Scientist: The target is a cytoplasmic protein from Flavobacteriaceae: MLPDQQFLIDTAKMRMPFGKYKGTYLVDIPEYYLVWYKNKGFPEGKLGKMMGLVYELQLNGLDDVLRKIKLHF

The starting nanobody, numbered sequentially along its chain, is: QVQLQESGGGLVQAGGSLRLSCTTSGFTSGIYRMSWFRQAPGEEREFVGEIWNIADITRYADSVKGRFTISRDNAKNTFYLQMNSLKTEDTAVYYCARLGFTVPPNSNSPDIPWGQGTQVTVSS

This is the structural model for those sequences.
């Protein structure tokens, strides 16, 4: 399912609420850490969906789009 | 069904400029991106650049950064590729495409069928 515009904006501005990268924008979390979450399972709910999106965009070289969205909105 | 039509190609001297158009024939909902690719004889189709339908965010291949600009005219359902400072290596058939939201920019897997493209020939 493709995200809507607001979900993209929310994802670009979201900070990790816990763990090693607490307070870090999701887009700034190192790929290896998101791969680890992918393998064990992302958190349930909106946070997990946002982390999944960041993981996929990082994997495919599109994370710069989230950074540009963050600056624009 | 959405279809794409490229136009604006032609013969131009090195250092010159040309503007390509990509007209869409339908509406789509959600977030999507419109990309330009090109293919020279004997080469694989390569990514040139793209525009996303959120804040008109653009991305470009390194080989064209600073020379090419992509823009959108929603009233005309048209995307443009403005090509400046053209080089002979820019000679190719240019295609517009719509890629899936998370698809890698180098992907050769558009959401809708490829069009015929428009030939750009840059002479020295």
């Amino acid at each position: 399912m493709l995200p809507d515009q607001q979900f993209l904006i929310d994802t670009a501005k979201m900070r990790m609420p816990f763990g090693k990268y607490k307070g870090t924008y999701l887009v700034d979390i190192p790929e290896y850490y998101l791969v680890w979450y992918k393998n064990k399972g992302f958190p349930e709910g909106k946070l997990g969906k946002m982390m999944g999106l960041v993981y996929e965009l990082q994997l495919n070289g599109l994370d710069d789009v989230l950074r540009k969205i963050k600056l624009h909105f | 069904q959405v279809q794409l039509q490229e136009s604006g190609g032609g013969l131009v001297q090195a250092g010159g400029s040309l503007r390509l158009s990509c007209t869409t024939s339908g509406f789509t909902s959600g977030i999507y991106r419109m990309s330009w690719f090109r293919q020279a004889p004997g080469e694989e189709r390569e990514f040139v650049g793209e525009i996303w339908n959120i804040a008109d965010i653009t991305r470009y291949a390194d080989s064209v950064k600073g020379r090419f600009t992509i823009s959108r005219d929603n009233a005309k359902n048209t995307f443009y590729l403005q090509m400046n400072s053209l080089k002979t290596e820019d000679t190719a058939v240019y295609y517009c495409a719509r890629l899936g939201f998370t698809v890698p920019p180098n992907s050769n897997s558009p959401d809708i069928p490829w069009g015929q493209g428009t030939q750009v020939t840059v002479s020295s």

Colleague: Every structure and outcome here is a computed view of the interface, not a laboratory measurement.

Scientist: With the starting design as our template, would I31M/I54Y be expected to raise or lower binding?

Colleague: Lower it sharply, most likely. In the template, I31 in CDR1 and I54 in CDR2 both rest against target Q5 and L8, and I54 also reaches target I69 and F73. The variant has no reliable bound pose. Longer side chains may crowd this shared patch, but neither substitution can be blamed alone.

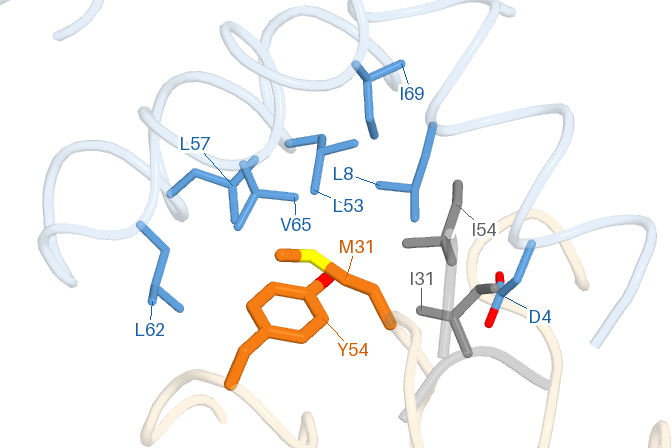
I31M/I54Y with target L8, V65 and I69, showing old side chains in gray, new ones in orange and target residues in blue. These views use one predicted model apiece and draw its polar contacts as dashes; the text goes by what most predictions agree on, which may be fewer bonds.

Scientist: Is R59K beneficial, detrimental or neutral?

Colleague: Detrimental, by prediction. R59 in CDR2 forms a salt bridge with target D64 and a hydrogen bond to the backbone of target G61. Lysine keeps the charge but lacks arginine's broad, forked tip, so it may not serve both partners. Its own placement is uncertain.

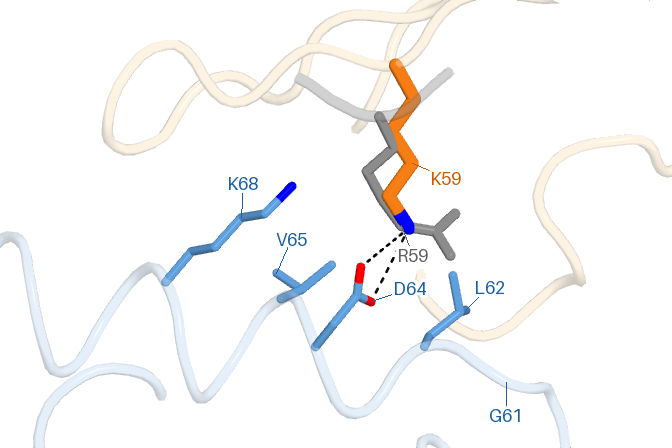
R59K with target G61, D64 and K68.

Scientist: How does I31T/V103T alter recognition of the target?

Colleague: Predicted recognition is about the same, so the template stays. T31 gives up isoleucine's packing against target Q5 and L8, and only brushes D4 and Q5. Binder position 103, in CDR3, grazes target L62 with either side chain. The contacts don't explain why the lost packing costs so little.

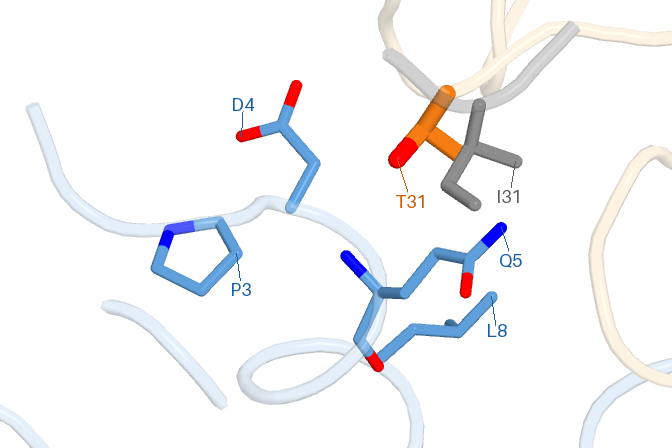
I31T with target D4, Q5 and L8.

Scientist: Does I31T/V103I retain, exceed or fall short of the template's binding?

Colleague: It is predicted to fall short. I31, which lies against target Q5 and L8, is again replaced, and this time no dependable pose emerges. The only difference from the previous variant is at binder position 103, suggesting that isoleucine suits this fringe near target L62 less well than the smaller, polar threonine.

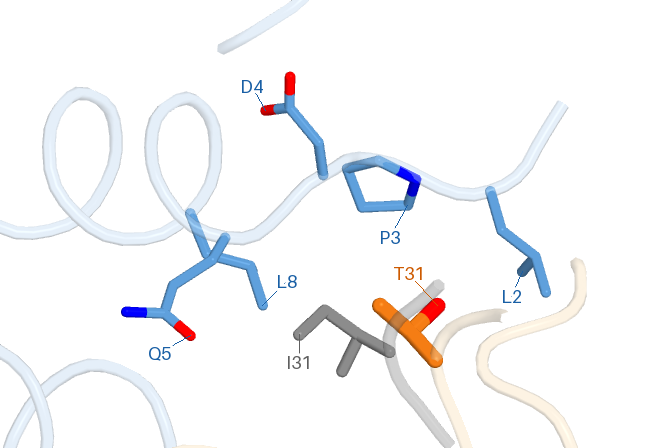
I31T, laid onto the template's pose, with target Q5 and L8.

Scientist: Would T102Q/V103L raise or lower binding?

Colleague: Lower it, the model predicts. T102 in CDR3 hydrogen-bonds to target E56, packs against E56 and L57, and bonds through its backbone to target N60, while V103 hardly meets target L62. Glutamine may be too long for that arrangement, although the new contacts are unresolved and leucine could contribute.

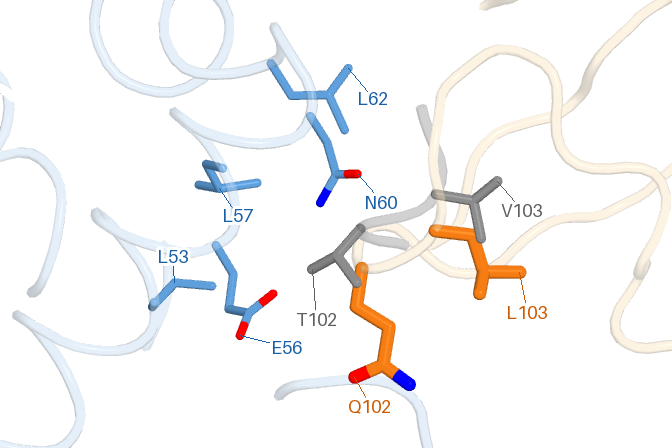
T102Q/V103L with target E56, L57, N60 and L62.

Scientist: Which label fits E50Y/F101V: beneficial, detrimental or neutral?

Colleague: Detrimental, as computed. F101 in CDR3 covers a nonpolar patch of target P3, L8 and L53, while E50 in CDR2 just skims target L62. Valine could cover less of the patch, or tyrosine could crowd its surroundings. With two substitutions and no trustworthy pose, the cause stays open.

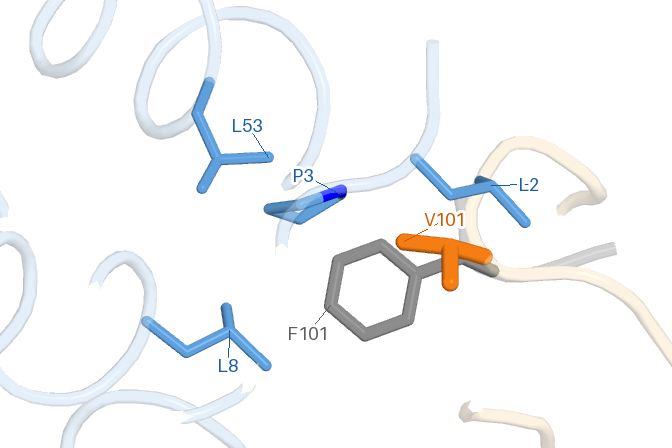
F101V, laid onto the template's pose, with target P3, L8 and L53.

Scientist: What does I31Y do to recognition?

Colleague: Modelled recognition worsens. Isoleucine fits against target Q5 and L8, whereas the tyrosine variant cannot be placed with confidence. A large aromatic ring is plausibly too much for the space beside that helix.

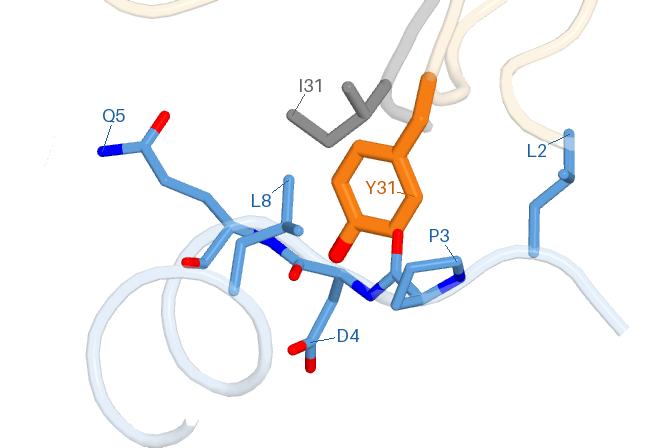
I31Y, laid onto the template's pose, with target P3, Q5 and L8.

Scientist: Does I54P/P105Q match, exceed or fall short of the template?

Colleague: It falls short in predicted binding, and its pose is unclear. I54 spans target Q5, L8, I69 and F73, and P105 in CDR3 leans on target L62. Adding a proline may distort CDR2, and removing one may loosen CDR3. Either could be responsible.

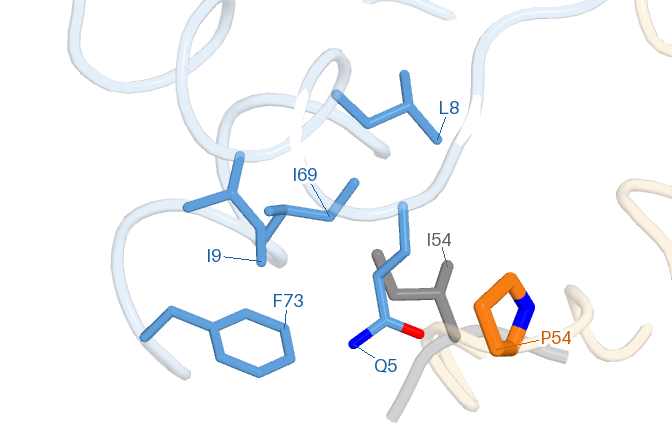
I54P, laid onto the template's pose, with target Q5, L8, I69 and F73.

Scientist: Should we expect I31V/V103T to raise or lower binding?

Colleague: Raise it, according to the prediction, and this becomes the template. V31 keeps the packing against target Q5 and L8 and adds a backbone-to-backbone hydrogen bond with target P3. T103, like valine, only grazes target L62. Since I31T/V103T is neutral, the difference points to V31, which may let the loop approach more closely while staying nonpolar.

CDR2 also shifts. A55 gains target I69, I57 trades I69 for target V65, W52 loses target L62, and T58 loses its backbone hydrogen bond to target K68.

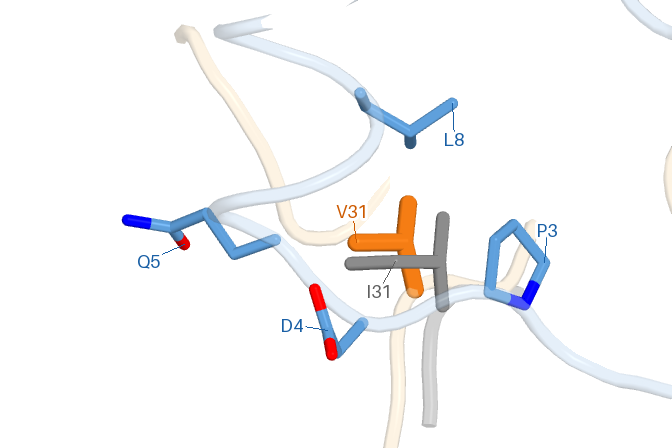
I31V with target P3, Q5 and L8.

Scientist: How would you label F101E?

Colleague: Strongly detrimental, by prediction. The ring lying on target P3, L8 and L53 gives way to a carboxylate, and no convincing pose remains. Burying a charge against those nonpolar residues would probably cost hydration with little in return.

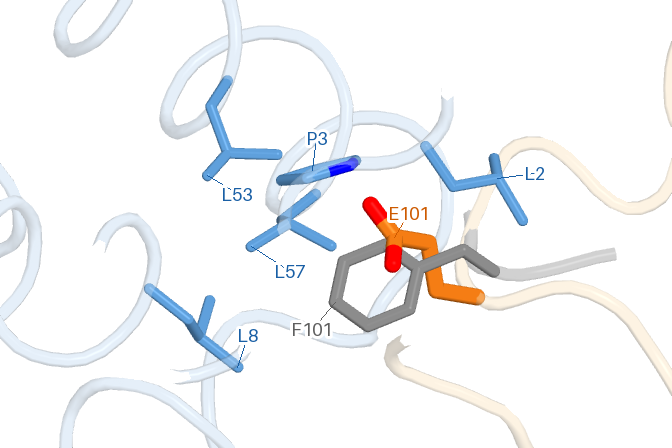
F101E with target P3, L8 and L53.

Scientist: How does G30E/F101I affect recognition?

Colleague: Computed recognition is essentially unchanged, and the template stays. I101 holds target P3 and L8 but loses L53, while E30 in CDR1 packs against target L2, which glycine scarcely reaches. Elsewhere, V31 gains target D4 and P105 gains target N60, but Y32 loses target L2, A55 loses target I69, and R59 loses its salt bridge to target D64. These changes may roughly cancel.

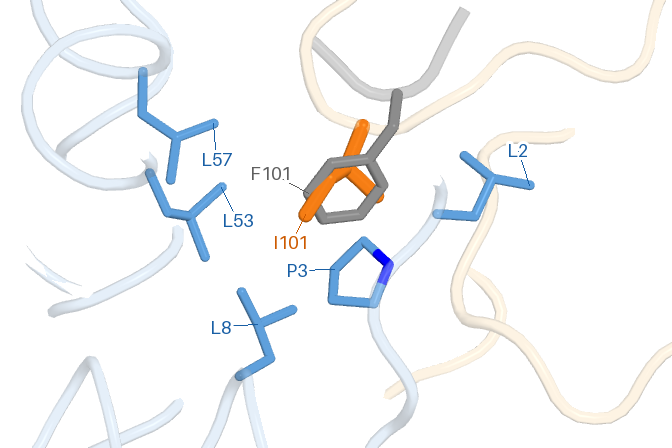
F101I with target P3, L8 and L53.

Scientist: Does T28L/F101R retain, exceed or fall short of the template's binding?

Colleague: It is expected to fall far short. T28 in CDR1 contacts target L2, and F101 sits on target P3, L8 and L53. Neither replacement can be reliably positioned. As with glutamate, a charge at 101 probably suits that patch poorly, though T28L may share the blame.

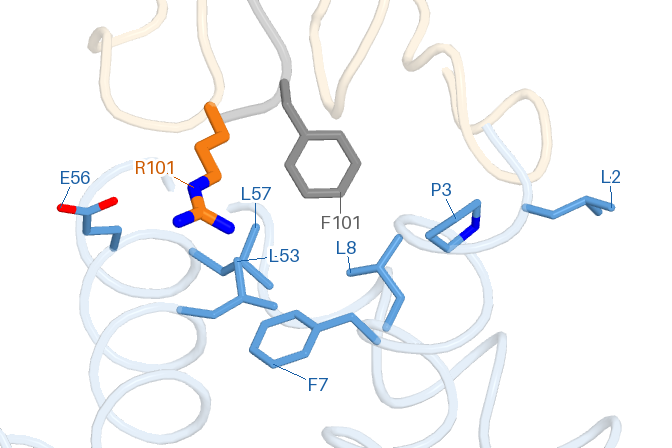
F101R with target P3, L8, L53 and E56.

Scientist: Would R59Y raise or lower binding?

Colleague: Raise it greatly, the model predicts, so Y59 joins the template. Arginine's salt bridge with target D64 becomes a hydrogen bond. Tyrosine also packs against target D64 and K68 and hydrogen-bonds to the backbone of target V65, although binder A55 loses target I69. A ring with a polar tip seems to suit this helix better than a flexible positive charge, supplying packing and hydrogen bonds together.

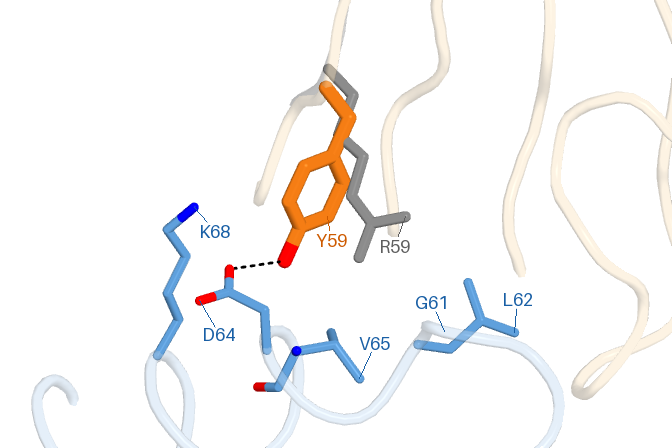
R59Y with target D64, V65 and K68.

Scientist: Is G30V/I57T beneficial, detrimental or neutral?

Colleague: Strongly detrimental in the prediction, with no settled pose. G30 lightly touches target L2, P3 and D4, and I57 in CDR2 rests on target V65 and K68. Valine may restrict a backbone that glycine leaves flexible, and threonine offers less nonpolar surface than isoleucine. Their effects can't be separated here.

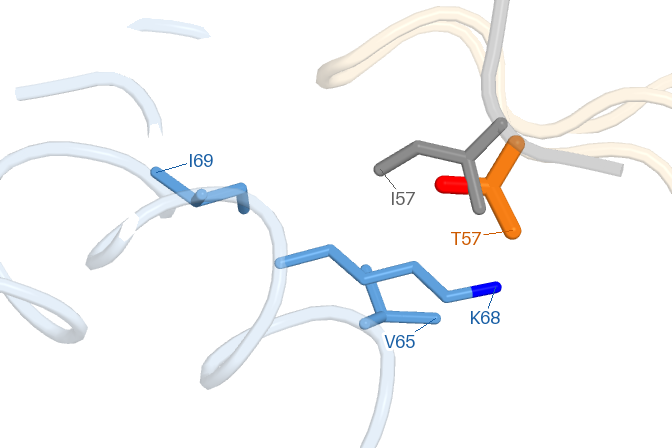
I57T with target V65, K68 and I69.

Scientist: How does V31T change recognition?

Colleague: Predicted recognition worsens greatly. V31 has its backbone bond to target P3 and its packing against Q5 and L8, while the variant's contacts are uncertain. Threonine is nearly valine's shape, with a hydroxyl replacing a methyl, so polarity is the likely problem. That agrees with valine outranking threonine in the earlier V103T variants.

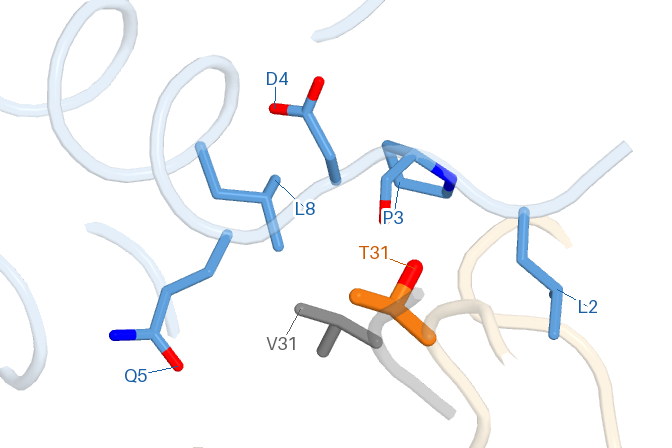
V31T, laid onto the template's pose, with target P3, Q5 and L8.

Scientist: Where does A55R stand against the template?

Colleague: Far short of it in modelled binding. A55 in CDR2 sits against target H72, whereas arginine contacts target F73 instead. A long, charged side chain may fit poorly at this helix end, but the contact swap alone doesn't explain so large a drop.

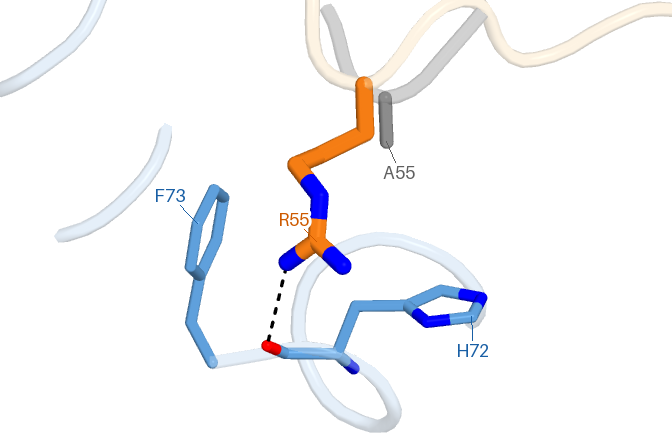
A55R with target H72 and F73.

Scientist: Is V31W expected to raise or lower binding?

Colleague: Lower it substantially, most likely. Valine tucks against target Q5 and L8 with its backbone bonded to target P3, and tryptophan yields no credible pose. Its bulk could hold the loop away, consistent with the earlier result for tyrosine here.

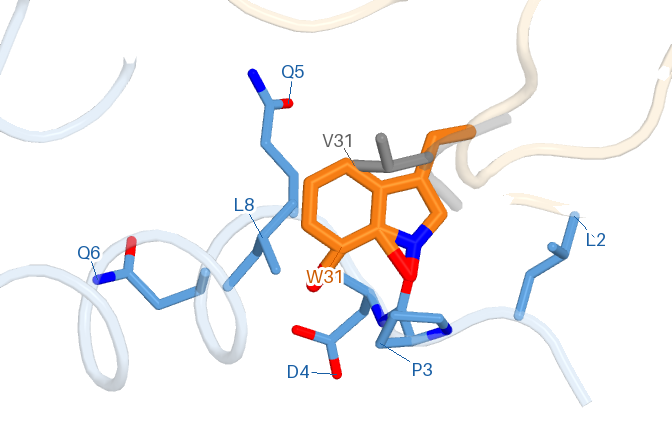
V31W with target P3, Q5 and L8.

Scientist: What label does W52L get?

Colleague: Strongly detrimental, as computed. In CDR2, leucine keeps tryptophan's contact with target V65 and adds I69. However, binder I54 loses target L8 and I69, and F101 leaves target L53 while gaining V65 and I69. The large ring may therefore support its neighbours' packing, a role its direct contacts would understate.

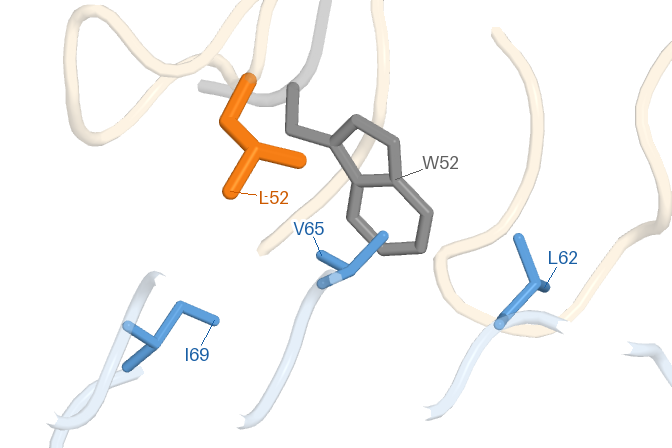
W52L with target L62, V65 and I69.

Scientist: How does F101V/P105Y alter recognition?

Colleague: Predicted recognition improves greatly, and both substitutions enter the template. V101 keeps target P3 but gives up L8 and L53, Y105 lies against target L62 as proline does, and binder I54 loses target L8. These contacts don't explain the gain. Tyrosine might cover L62 more fully, but neither substitution appears alone, and F101V fares worse when paired with E50Y on the starting template.

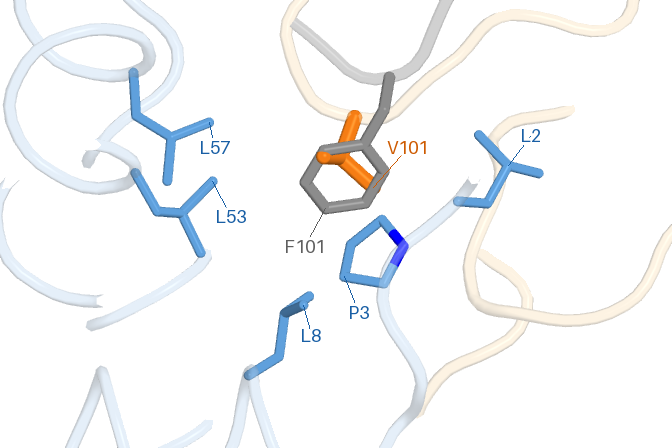
F101V with target P3, L8 and L53.

Scientist: Which design is best overall?

Colleague: The one carrying I31V/R59Y/F101V/V103T/P105Y, which has a confidently modelled interface and is predicted to bind far better than the start: QVQLQESGGGLVQAGGSLRLSCTTSGFTSGVYRMSWFRQAPGEEREFVGEIWNIADITYYADSVKGRFTISRDNAKNTFYLQMNSLKTEDTAVYYCARLGVTTPYNSNSPDIPWGQGTQVTVSS

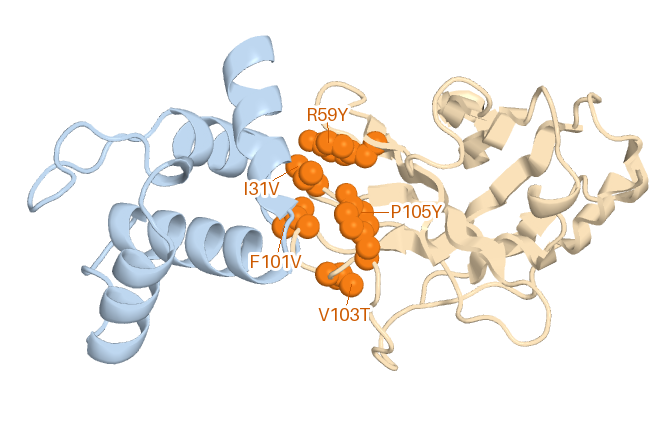
The final complex, with the target in pale blue, the binder in pale orange and side chains that differ from the start as orange spheres.

Scientist: What does this target want from a binder?

Colleague: The predictions favor closely fitted nonpolar packing, supported by hydrogen bonds, across all three loops. In CDR1 they prefer compact valine at 31, against target P3, Q5 and L8, with Y32 beside it on target L2.

In CDR2 they favor tyrosine at 59 for target D64 and V65, bulky tryptophan at 52 over V65, and small alanine at 55 by target H72 and F73. I54 and I57 remain as nonpolar contacts around target I69, though they are only varied alongside other positions.

In CDR3 the best model has a nonpolar residue at 101 on target P3, T102 against target E56 and N60, P104 on N60, and Y105 sharing target L62 with binder R33. V101 and Y105 are supported as a pair.

The predictions argue against threonine or aromatic bulk in place of V31, charge at 101, leucine at 52, arginine at 55 and lysine at 59.